A binder for this site has to cover exposed leucine and aromatic side chains while accommodating the lysines and arginines around them. Burying a greasy surface is favorable, but stripping water from an unpaired charge is costly. The target is a response regulator from Halalkalibacter oceani, and the site spans helix, strand and loop. All structures and effects on binding here are computed estimates that no experiment has tested.

Target sequence: MERILICDDSRFIRSVLKDIFVKLGHTVIDEVSNGAEAIQAYEYYQPSLVTLDLEMPGIDGIRALQLLVTSFPKAKVIIISGNRNKELLFESLRSGAKYYISKPVTEDKIIDAFRKLNISTS

Starting minibinder: NSEEEREELKKKMMQMAVKKGKKHGVSEKLIREKLDEIFDEFKPGMTPFLVSVELAKRAPDKKFKNMVKDLEDEVADDHFANQ

Modelled complex:
């Protein structure tokens, strides 16, 4: 059972993600809408998993990822992005992300990611 | 199981990397050495992405780096094709 922090500036996307994560037997311990809030929430809640949106203004998403991993080396971060750019995918992974999911987000994509990461999907 | 997952991923990555190694002049022996290092520290949840990143960190020269870039491109293509 994961304790999940969702970071996405879209309330609609956060709601979709929360419904999926809860259906899969996990807990969403907080939802935040920007990188600064993600750092603060991580420090407070010590989540087991973070989902991080890269579609925030500018390159804030990559900077937030780098800061999360530098500040919390054990952080497990899944990137969610509408960008299908191979360079961005591998930049995220080199910065410490564990996986990259392209938008639109679906239950099937989450299940596939969790299985590959050895995270429960039941 | 975790050991079965480890062996399947290692075999898959070895096959892909050796193919790219032939193209880039990187020996199978060197590829096997680097993959052995990575998989000696295998953790549940390791993916082709993460193996590729670890190979890039261990690249001893430009030919190996170029091989890994080609491998990363294929891994990314497979990923996006399945999403």
């Amino acid at each position: 059972m994961e304790r999940i922090l969702i970071c996405d500036d879209s309330r609609f996307i956060r709601s979709v993600l929360k419904d999926i994560f809860v259906k899969l037997g996990h807990t969403v311990i907080d939802e935040v809408s920007n990188g600064a809030e993600a750092i603060q929430a991580y420090e407070y809640y010590q989540p087991s998993l973070v989902t991080l949106d890269l579609e925030m203004p500018g390159i804030d998403g990559i900077r937030a990822l780098q800061l999360l991993v530098t500040s919390f080396p054990k952080a497990k971060v899944i990137i969610i992005s509408g960008n299908r750019n191979k360079e961005l995918l591998f930049e995220s992974l080199r910065s410490g992300a564990k996986y990259y999911i392209s938008k639109p987000v679906t239950e099937d994509k989450i299940i596939d990611a969790f299985r590959k990461l050895n995270i429960s999907t039941s | 199981n975790s050991e079965e997952e480890r062996e399947e991923l290692k075999k898959k990555m070895m096959q892909m990397a050796v193919k790219k190694g032939k193209k880039h002049g990187v020996s199978e022996k060197l590829i096997r050495e680097k993959l052995d290092e990575i998989f000696d520290e295998f953790k549940p949840g390791m993916t082709p992405f993460l193996v590729s990143v670890e190979l890039a960190k261990r690249a001893p020269d430009k030919k190996f780096k170029n091989m890994v870039k080609d491998l990363e491109d294929e891994v990314a293509d497979d990923h996006f094709a399945n999403q």

The binder ends at residue 83, so every higher number below belongs to the target. Each design is compared with the parent, the best design up to that point.

## Design 1: A76R and D77E

Problem: On the binder's fourth helix, Ala76 touches the target's Lys86 and Phe90, and Asp77 forms a salt bridge with Lys86. What do A76R and D77E do?

Solution: The design ranks far worse and yields no reliable bound structure. Arginine may crowd the site and repel Lys86, though the longer acid could also contribute.

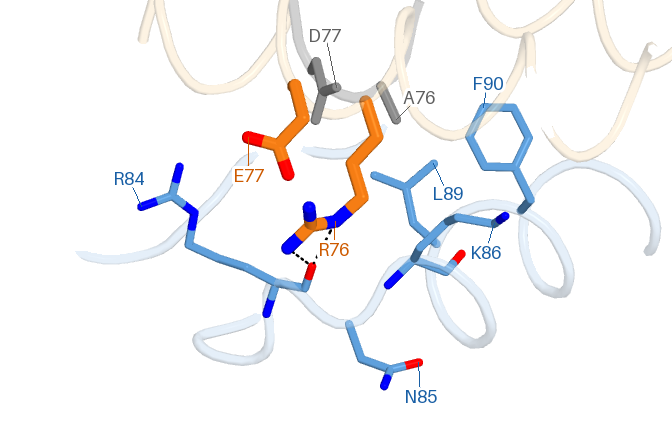
A76R and D77E near the target's Lys86 and Phe90, with old side chains gray, new ones orange and target residues blue. Throughout, dashed lines are the polar contacts of just the one model drawn; the description keeps to bonds found in a majority of the models.

## Design 2: A76V and H79Y

Problem: Ala76 lies against Lys86 and Phe90, while His79 touches Tyr99 and hydrogen-bonds to the Tyr100 backbone. How do A76V and H79Y fare?

Solution: They underperform badly in silico, leaving the binder's placement uncertain. Both add bulk, and valine is a poor helix former, so either could be responsible.

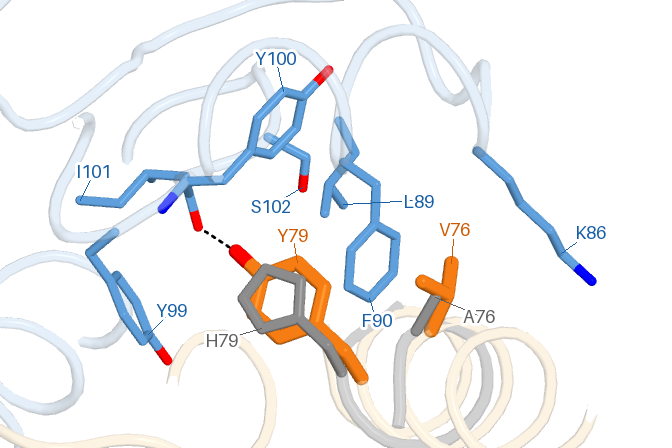
A76V and H79Y with the target's Lys86, Phe90, Tyr99 and Tyr100.

## Design 3: F49Y and L50S

Problem: In the third helix, Phe49 contacts Leu89, Phe90, Leu93 and Tyr99, while Leu50 grazes Ala97 and Lys98. What follows from F49Y and L50S?

Solution: The modelled interaction gets much weaker, and no convincing complex emerges. Both mutations introduce hydroxyls, which may be costly beside this nonpolar patch.

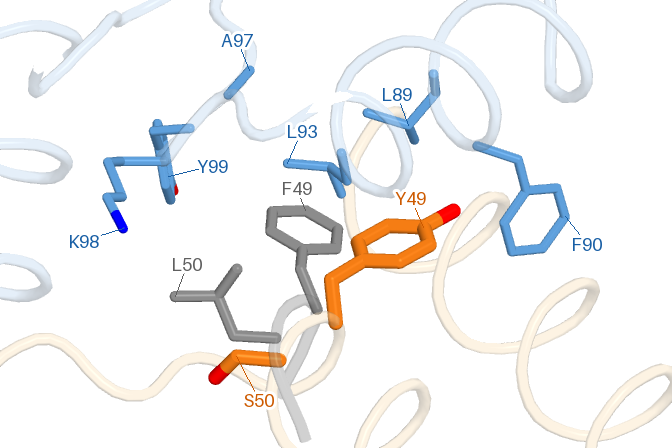
F49Y and L50S with the target's Leu89, Phe90, Leu93 and Tyr99.

## Design 4: E72S and D73E

Problem: Binder Glu72 rests on Phe90 and pairs with Arg94, and Asp73 pairs with Lys86. What happens with E72S and D73E?

Solution: The ranking falls steeply, and the docking is unresolved. Serine removes a charge and offers Phe90 less cover, while glutamate may misplace the neighboring charge.

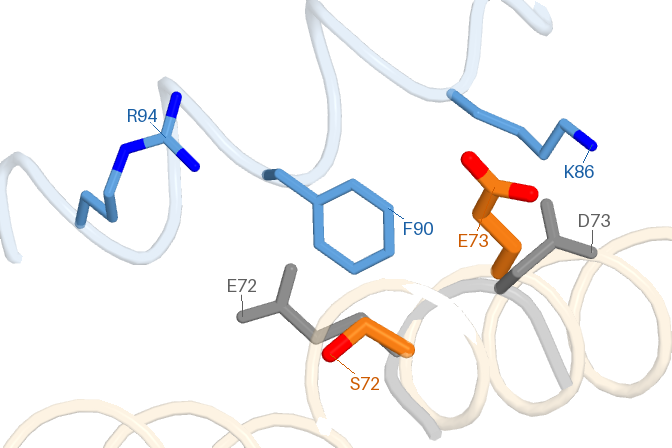
E72S and D73E with the target's Lys86, Phe90 and Arg94.

## Design 5: D77E and F80I

Problem: Asp77 pairs with Lys86. Phe80 sits among Arg84, Lys86, Leu89 and Tyr100, and its backbone hydrogen-bonds to Arg84. What is the effect of D77E with F80I?

Solution: This pair ranks far below the parent, without a trustworthy binding geometry. Branched isoleucine may fill the space poorly compared with a flat ring, but its effect is not isolated.

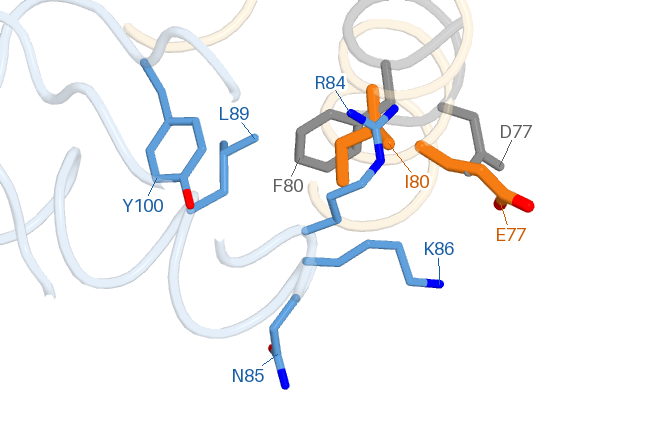
D77E and F80I with the target's Arg84, Lys86, Leu89 and Tyr100.

## Design 6: P44L and A76L

Problem: Pro44, in a binder loop, touches Asn118, and Ala76 meets Lys86 and Phe90. How do P44L and A76L compare?

Solution: The design underperforms in silico. Leu44 only brushes Asn118. Leu76 adds contact with Leu89, but Phe49 and Val53 lose Phe90, suggesting that the added bulk displaces the third helix.

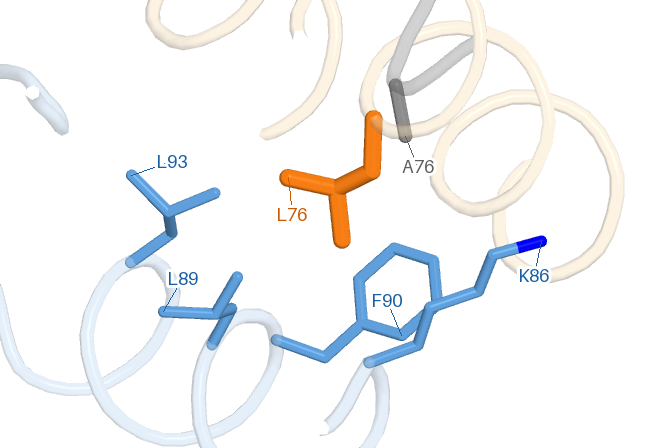
A76L with the target's Lys86, Leu89, Phe90 and Leu93.

## Design 7: S52L and F80Y

Problem: Third-helix Ser52 skims Phe90, and Phe80 nestles between Arg84, Lys86, Leu89 and Tyr100. What do S52L and F80Y bring?

Solution: The modelled interaction gets stronger, and this becomes the parent. Leu52 settles against Phe90, while Tyr80 keeps the ring's contacts and adds a hydrogen bond to the Asn85 backbone. Either gain might offset the loss of the Val53–Phe90 contact and the Asp73–Lys86 salt bridge.

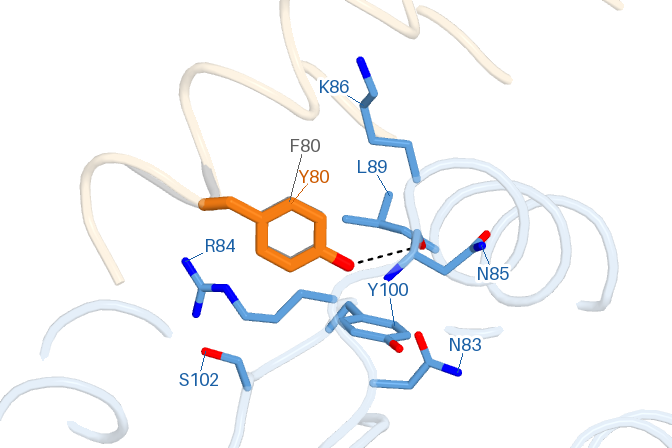
F80Y with the target's Arg84, Asn85, Lys86, Leu89 and Tyr100.

## Design 8: E72V and Y80K

Problem: Glu72 meets Phe90 and Arg94, while Tyr80 lies between the Arg84 loop and Tyr100. Where do E72V and Y80K lead?

Solution: They lead to a far worse ranking and no dependable complex. Lysine trades a ring for a positive charge beside Arg84 and Lys86, a plausible penalty, and valine cannot pair with Arg94.

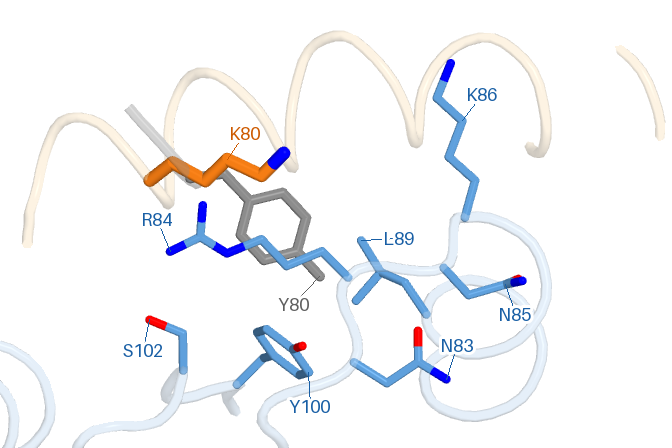
Y80K with the target's Arg84, Lys86, Leu89 and Tyr100.

## Design 9: E72I and D77N

Problem: Glu72 and Asp77 form salt bridges with Arg94 and Lys86, respectively. How does the binder respond to E72I and D77N?

Solution: Predicted binding is much weaker, with no clear placement. Removing both acids probably leaves the binder less suited to this positively charged rim.

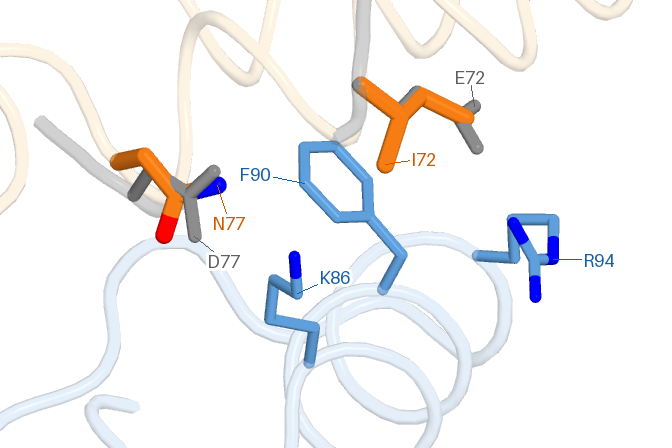
E72I and D77N laid onto the earlier design's pose, with the target's Lys86, Phe90 and Arg94.

## Design 10: D77Y and H79Y

Problem: Asp77 pairs with Lys86, and His79 engages Tyr99 and the Tyr100 backbone. What comes of D77Y and H79Y?

Solution: The design ranks worse. Tyr79 hydrogen-bonds to the backbone at Tyr100 and Ser102, but Tyr77 finds no lasting partner. The lost salt bridge may matter, as may the lost contacts of Tyr80 with Tyr100 and Gln83 with the Ser102 backbone.

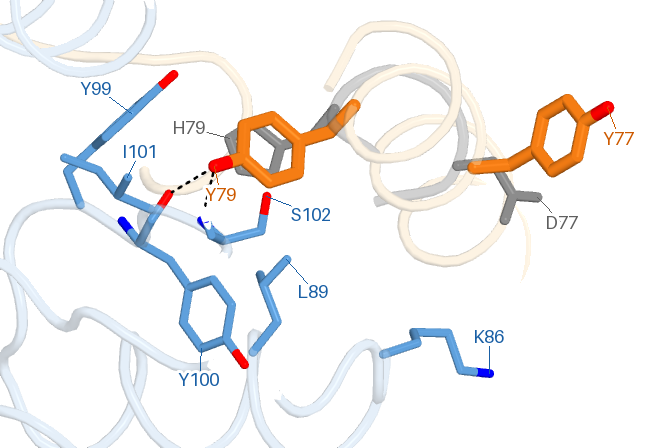
D77Y and H79Y with the target's Lys86, Tyr99, Tyr100 and Ser102.

## Design 11: P44D and Y80F

Problem: Pro44 rests on Asn118, and Tyr80 hydrogen-bonds to the Asn85 backbone. What changes with P44D and Y80F?

Solution: The pair outperforms the parent in silico and is carried forward, along with Leu52. Asp44 hydrogen-bonds to Asn118, a possible source of the gain. Phe80 touches Asn85 and keeps the ring's other contacts, so the hydroxyl appears dispensable.

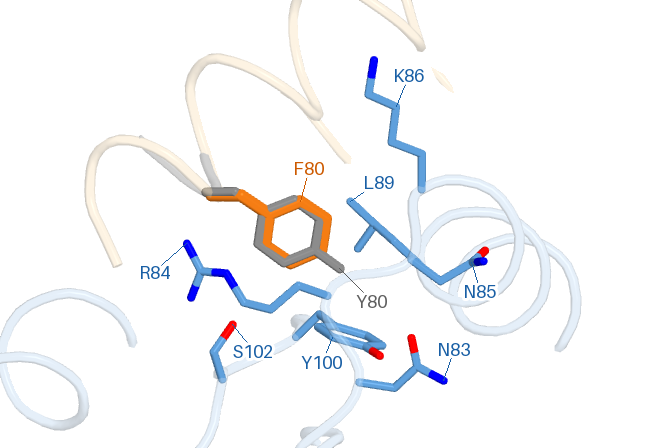
Y80F with the target's Arg84, Asn85, Lys86, Leu89 and Tyr100.

## Design 12: E74A and F80L

Problem: Binder Glu74 has no consistent target partner, whereas Phe80 touches Arg84, Asn85, Lys86, Leu89 and Tyr100. What do E74A and F80L do?

Solution: The modelled interaction weakens sharply. Ala74 also makes no steady contact, Leu80 retains only Leu89, and Leu52 loses Phe90. The missing ring is the likelier cause, though E74A could affect the helix itself.

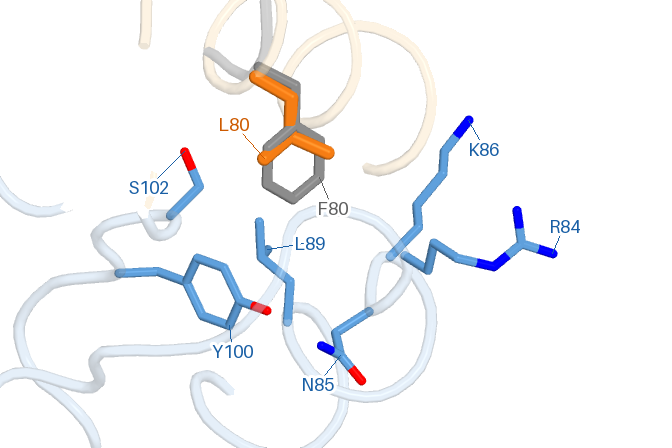
F80L with the target's Arg84, Lys86, Leu89 and Tyr100.

## Design 13: F49N and Q83K

Problem: Phe49 covers Leu89, Leu93 and Tyr99. The binder's terminal Gln83 hydrogen-bonds to the Ser102 backbone and touches Lys109. How do F49N and Q83K perform?

Solution: They rank far worse. Asn49 touches Phe90 and Leu93 but gives up Leu89 and Tyr99, and Lys83 holds no stable contact. An amide probably suits the greasy patch poorly, and Lys109 may repel the new lysine.

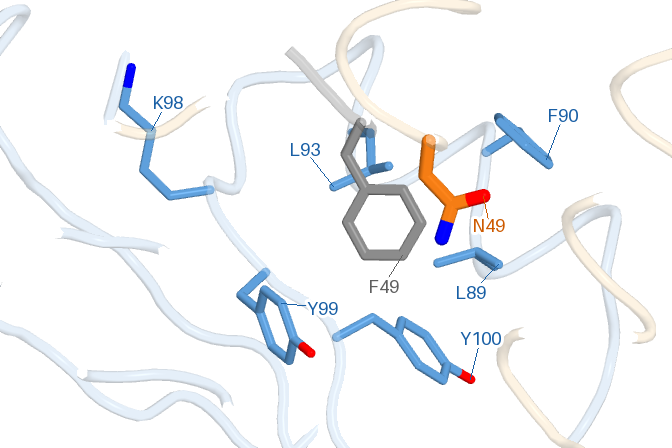
F49N with the target's Leu89, Phe90, Leu93 and Tyr99.

## Design 14: A76Q and A81L

Problem: Ala76 sits against Lys86 and Phe90, while Ala81 lightly brushes Arg84. What results from A76Q and A81L?

Solution: The design falls far behind in silico, with its bound arrangement in doubt. Crowding at 76 would fit the earlier substitutions there, although Leu81 may share responsibility.

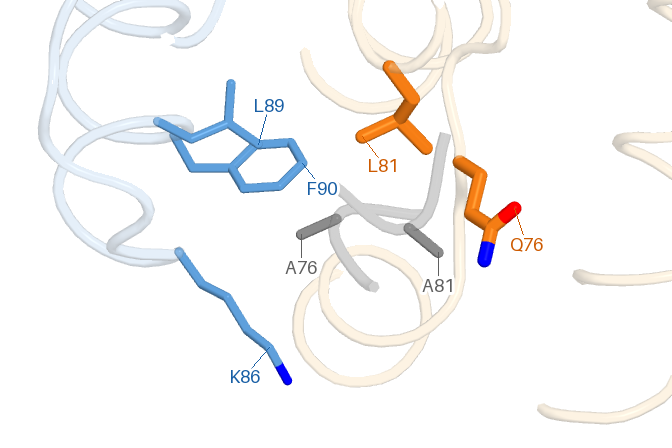
A76Q and A81L laid onto the earlier design's pose, with the target's Lys86, Leu89 and Phe90.

## Design 15: E72W and D77E

Problem: In this parent, Glu72 touches Phe90 and Asp77 pairs with Lys86. What is the outcome of E72W and D77E?

Solution: The ranking is much worse. Trp72 spreads across Leu89, Phe90 and Leu93, and Glu77 keeps the salt bridge, but Leu52 loses Phe90 and Asp44 loses its bond to Asn118. The large ring may be shifting the binder out of position.

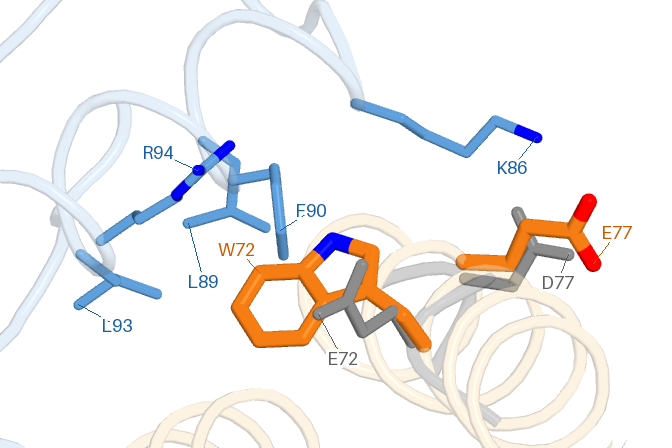
E72W and D77E with the target's Lys86, Leu89, Phe90 and Leu93.

## Design 16: F49L and L52S

Problem: Phe49 lies on Leu89, Leu93 and Tyr99, and Leu52 on Phe90. How do F49L and L52S play out?

Solution: The modelled interaction strengthens, making this the parent. Leu49 keeps those partners and adds Phe90, which Ser52 still touches and Val53 regains. Smaller side chains may let the third helix seat more closely, though neither mutation can be credited alone.

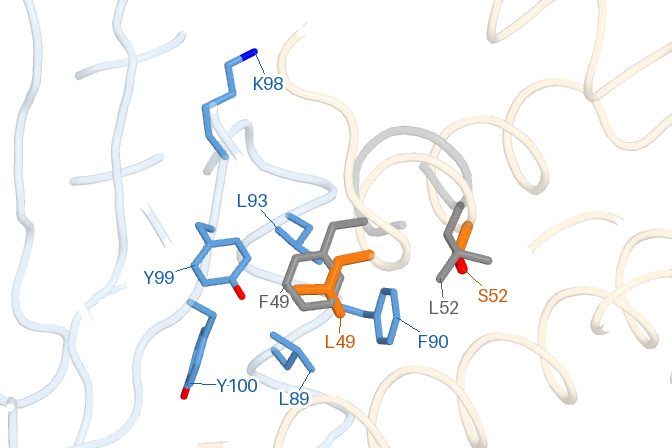
F49L and L52S with the target's Leu89, Phe90, Leu93 and Tyr99.

## Design 17: G45K and H79Y

Problem: Gly45, in the binder's loop, grazes Lys116 and Leu117. His79 touches Leu89 and Tyr99 and bonds to the Tyr100 backbone. What happens with G45K and H79Y?

Solution: The design ranks far worse. Lys45 reaches Asn118 and the Arg115 backbone, and Tyr79 adds packing against Tyr100, but Leu49 loses Tyr99 and Phe80 loses Asn85. These small shifts do not readily explain so large a drop.

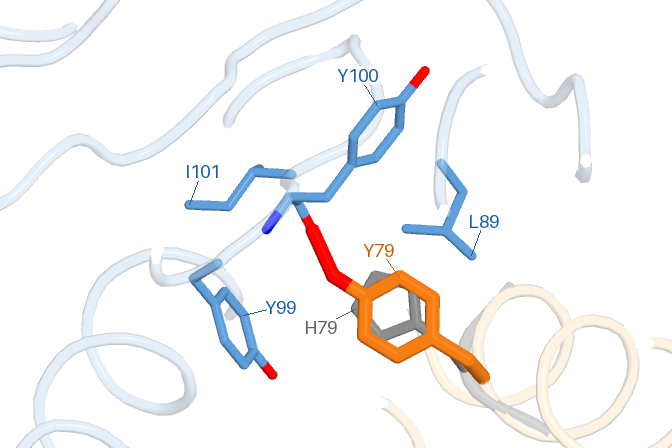
H79Y with the target's Leu89, Tyr99 and Tyr100.

## What the target wants

Design 16 is the best overall, ranking far above the start with a confidently predicted interface. Positions 52 and 80 have reverted, leaving P44D and F49L as the net mutations.

Final sequence: NSEEEREELKKKMMQMAVKKGKKHGVSEKLIREKLDEIFDEFKDGMTPLLVSVELAKRAPDKKFKNMVKDLEDEVADDHFANQ

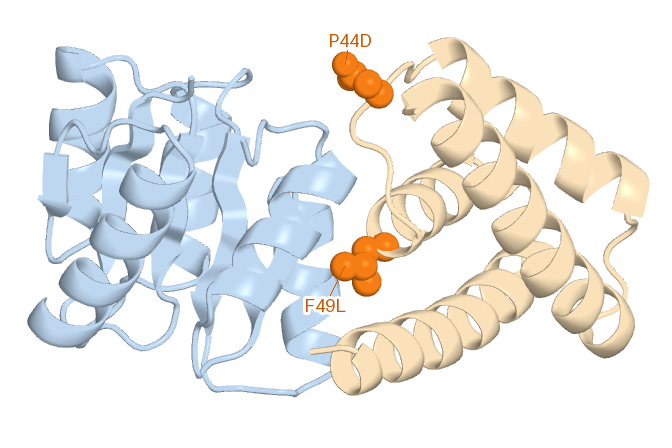
The final complex, with the target pale blue, the binder pale orange and side chains that differ from the start as orange spheres.

Because mutations come in pairs, preferences at single positions are inferences. The predictions favor a nonpolar residue at binder position 49, with leucine in the best design, covering the target's Leu89, Phe90, Leu93 and Tyr99 with help from Ser52 and Val53. At 80 they favor an aromatic ring, phenylalanine or tyrosine, between the Arg84 loop and Tyr100.

Around this core, the models prefer a small alanine at 76, glutamate at 72 against Phe90, and aspartates at 73 and 77 facing Lys86. His79 and Gln83 supply hydrogen bonds to the strand backbone at Tyr100 and Ser102. Asp44 is a more tentative preference, since its bond to Asn118 is not among the final model's main contacts.

The predictions argue against polar residues at 49, nonaromatic ones at 80, extra bulk at 76 or 79, replacing the acids, and adding positive charge near the target's lysines and arginines. They also give little reward to a larger side chain that gains contacts while its neighbors lose theirs.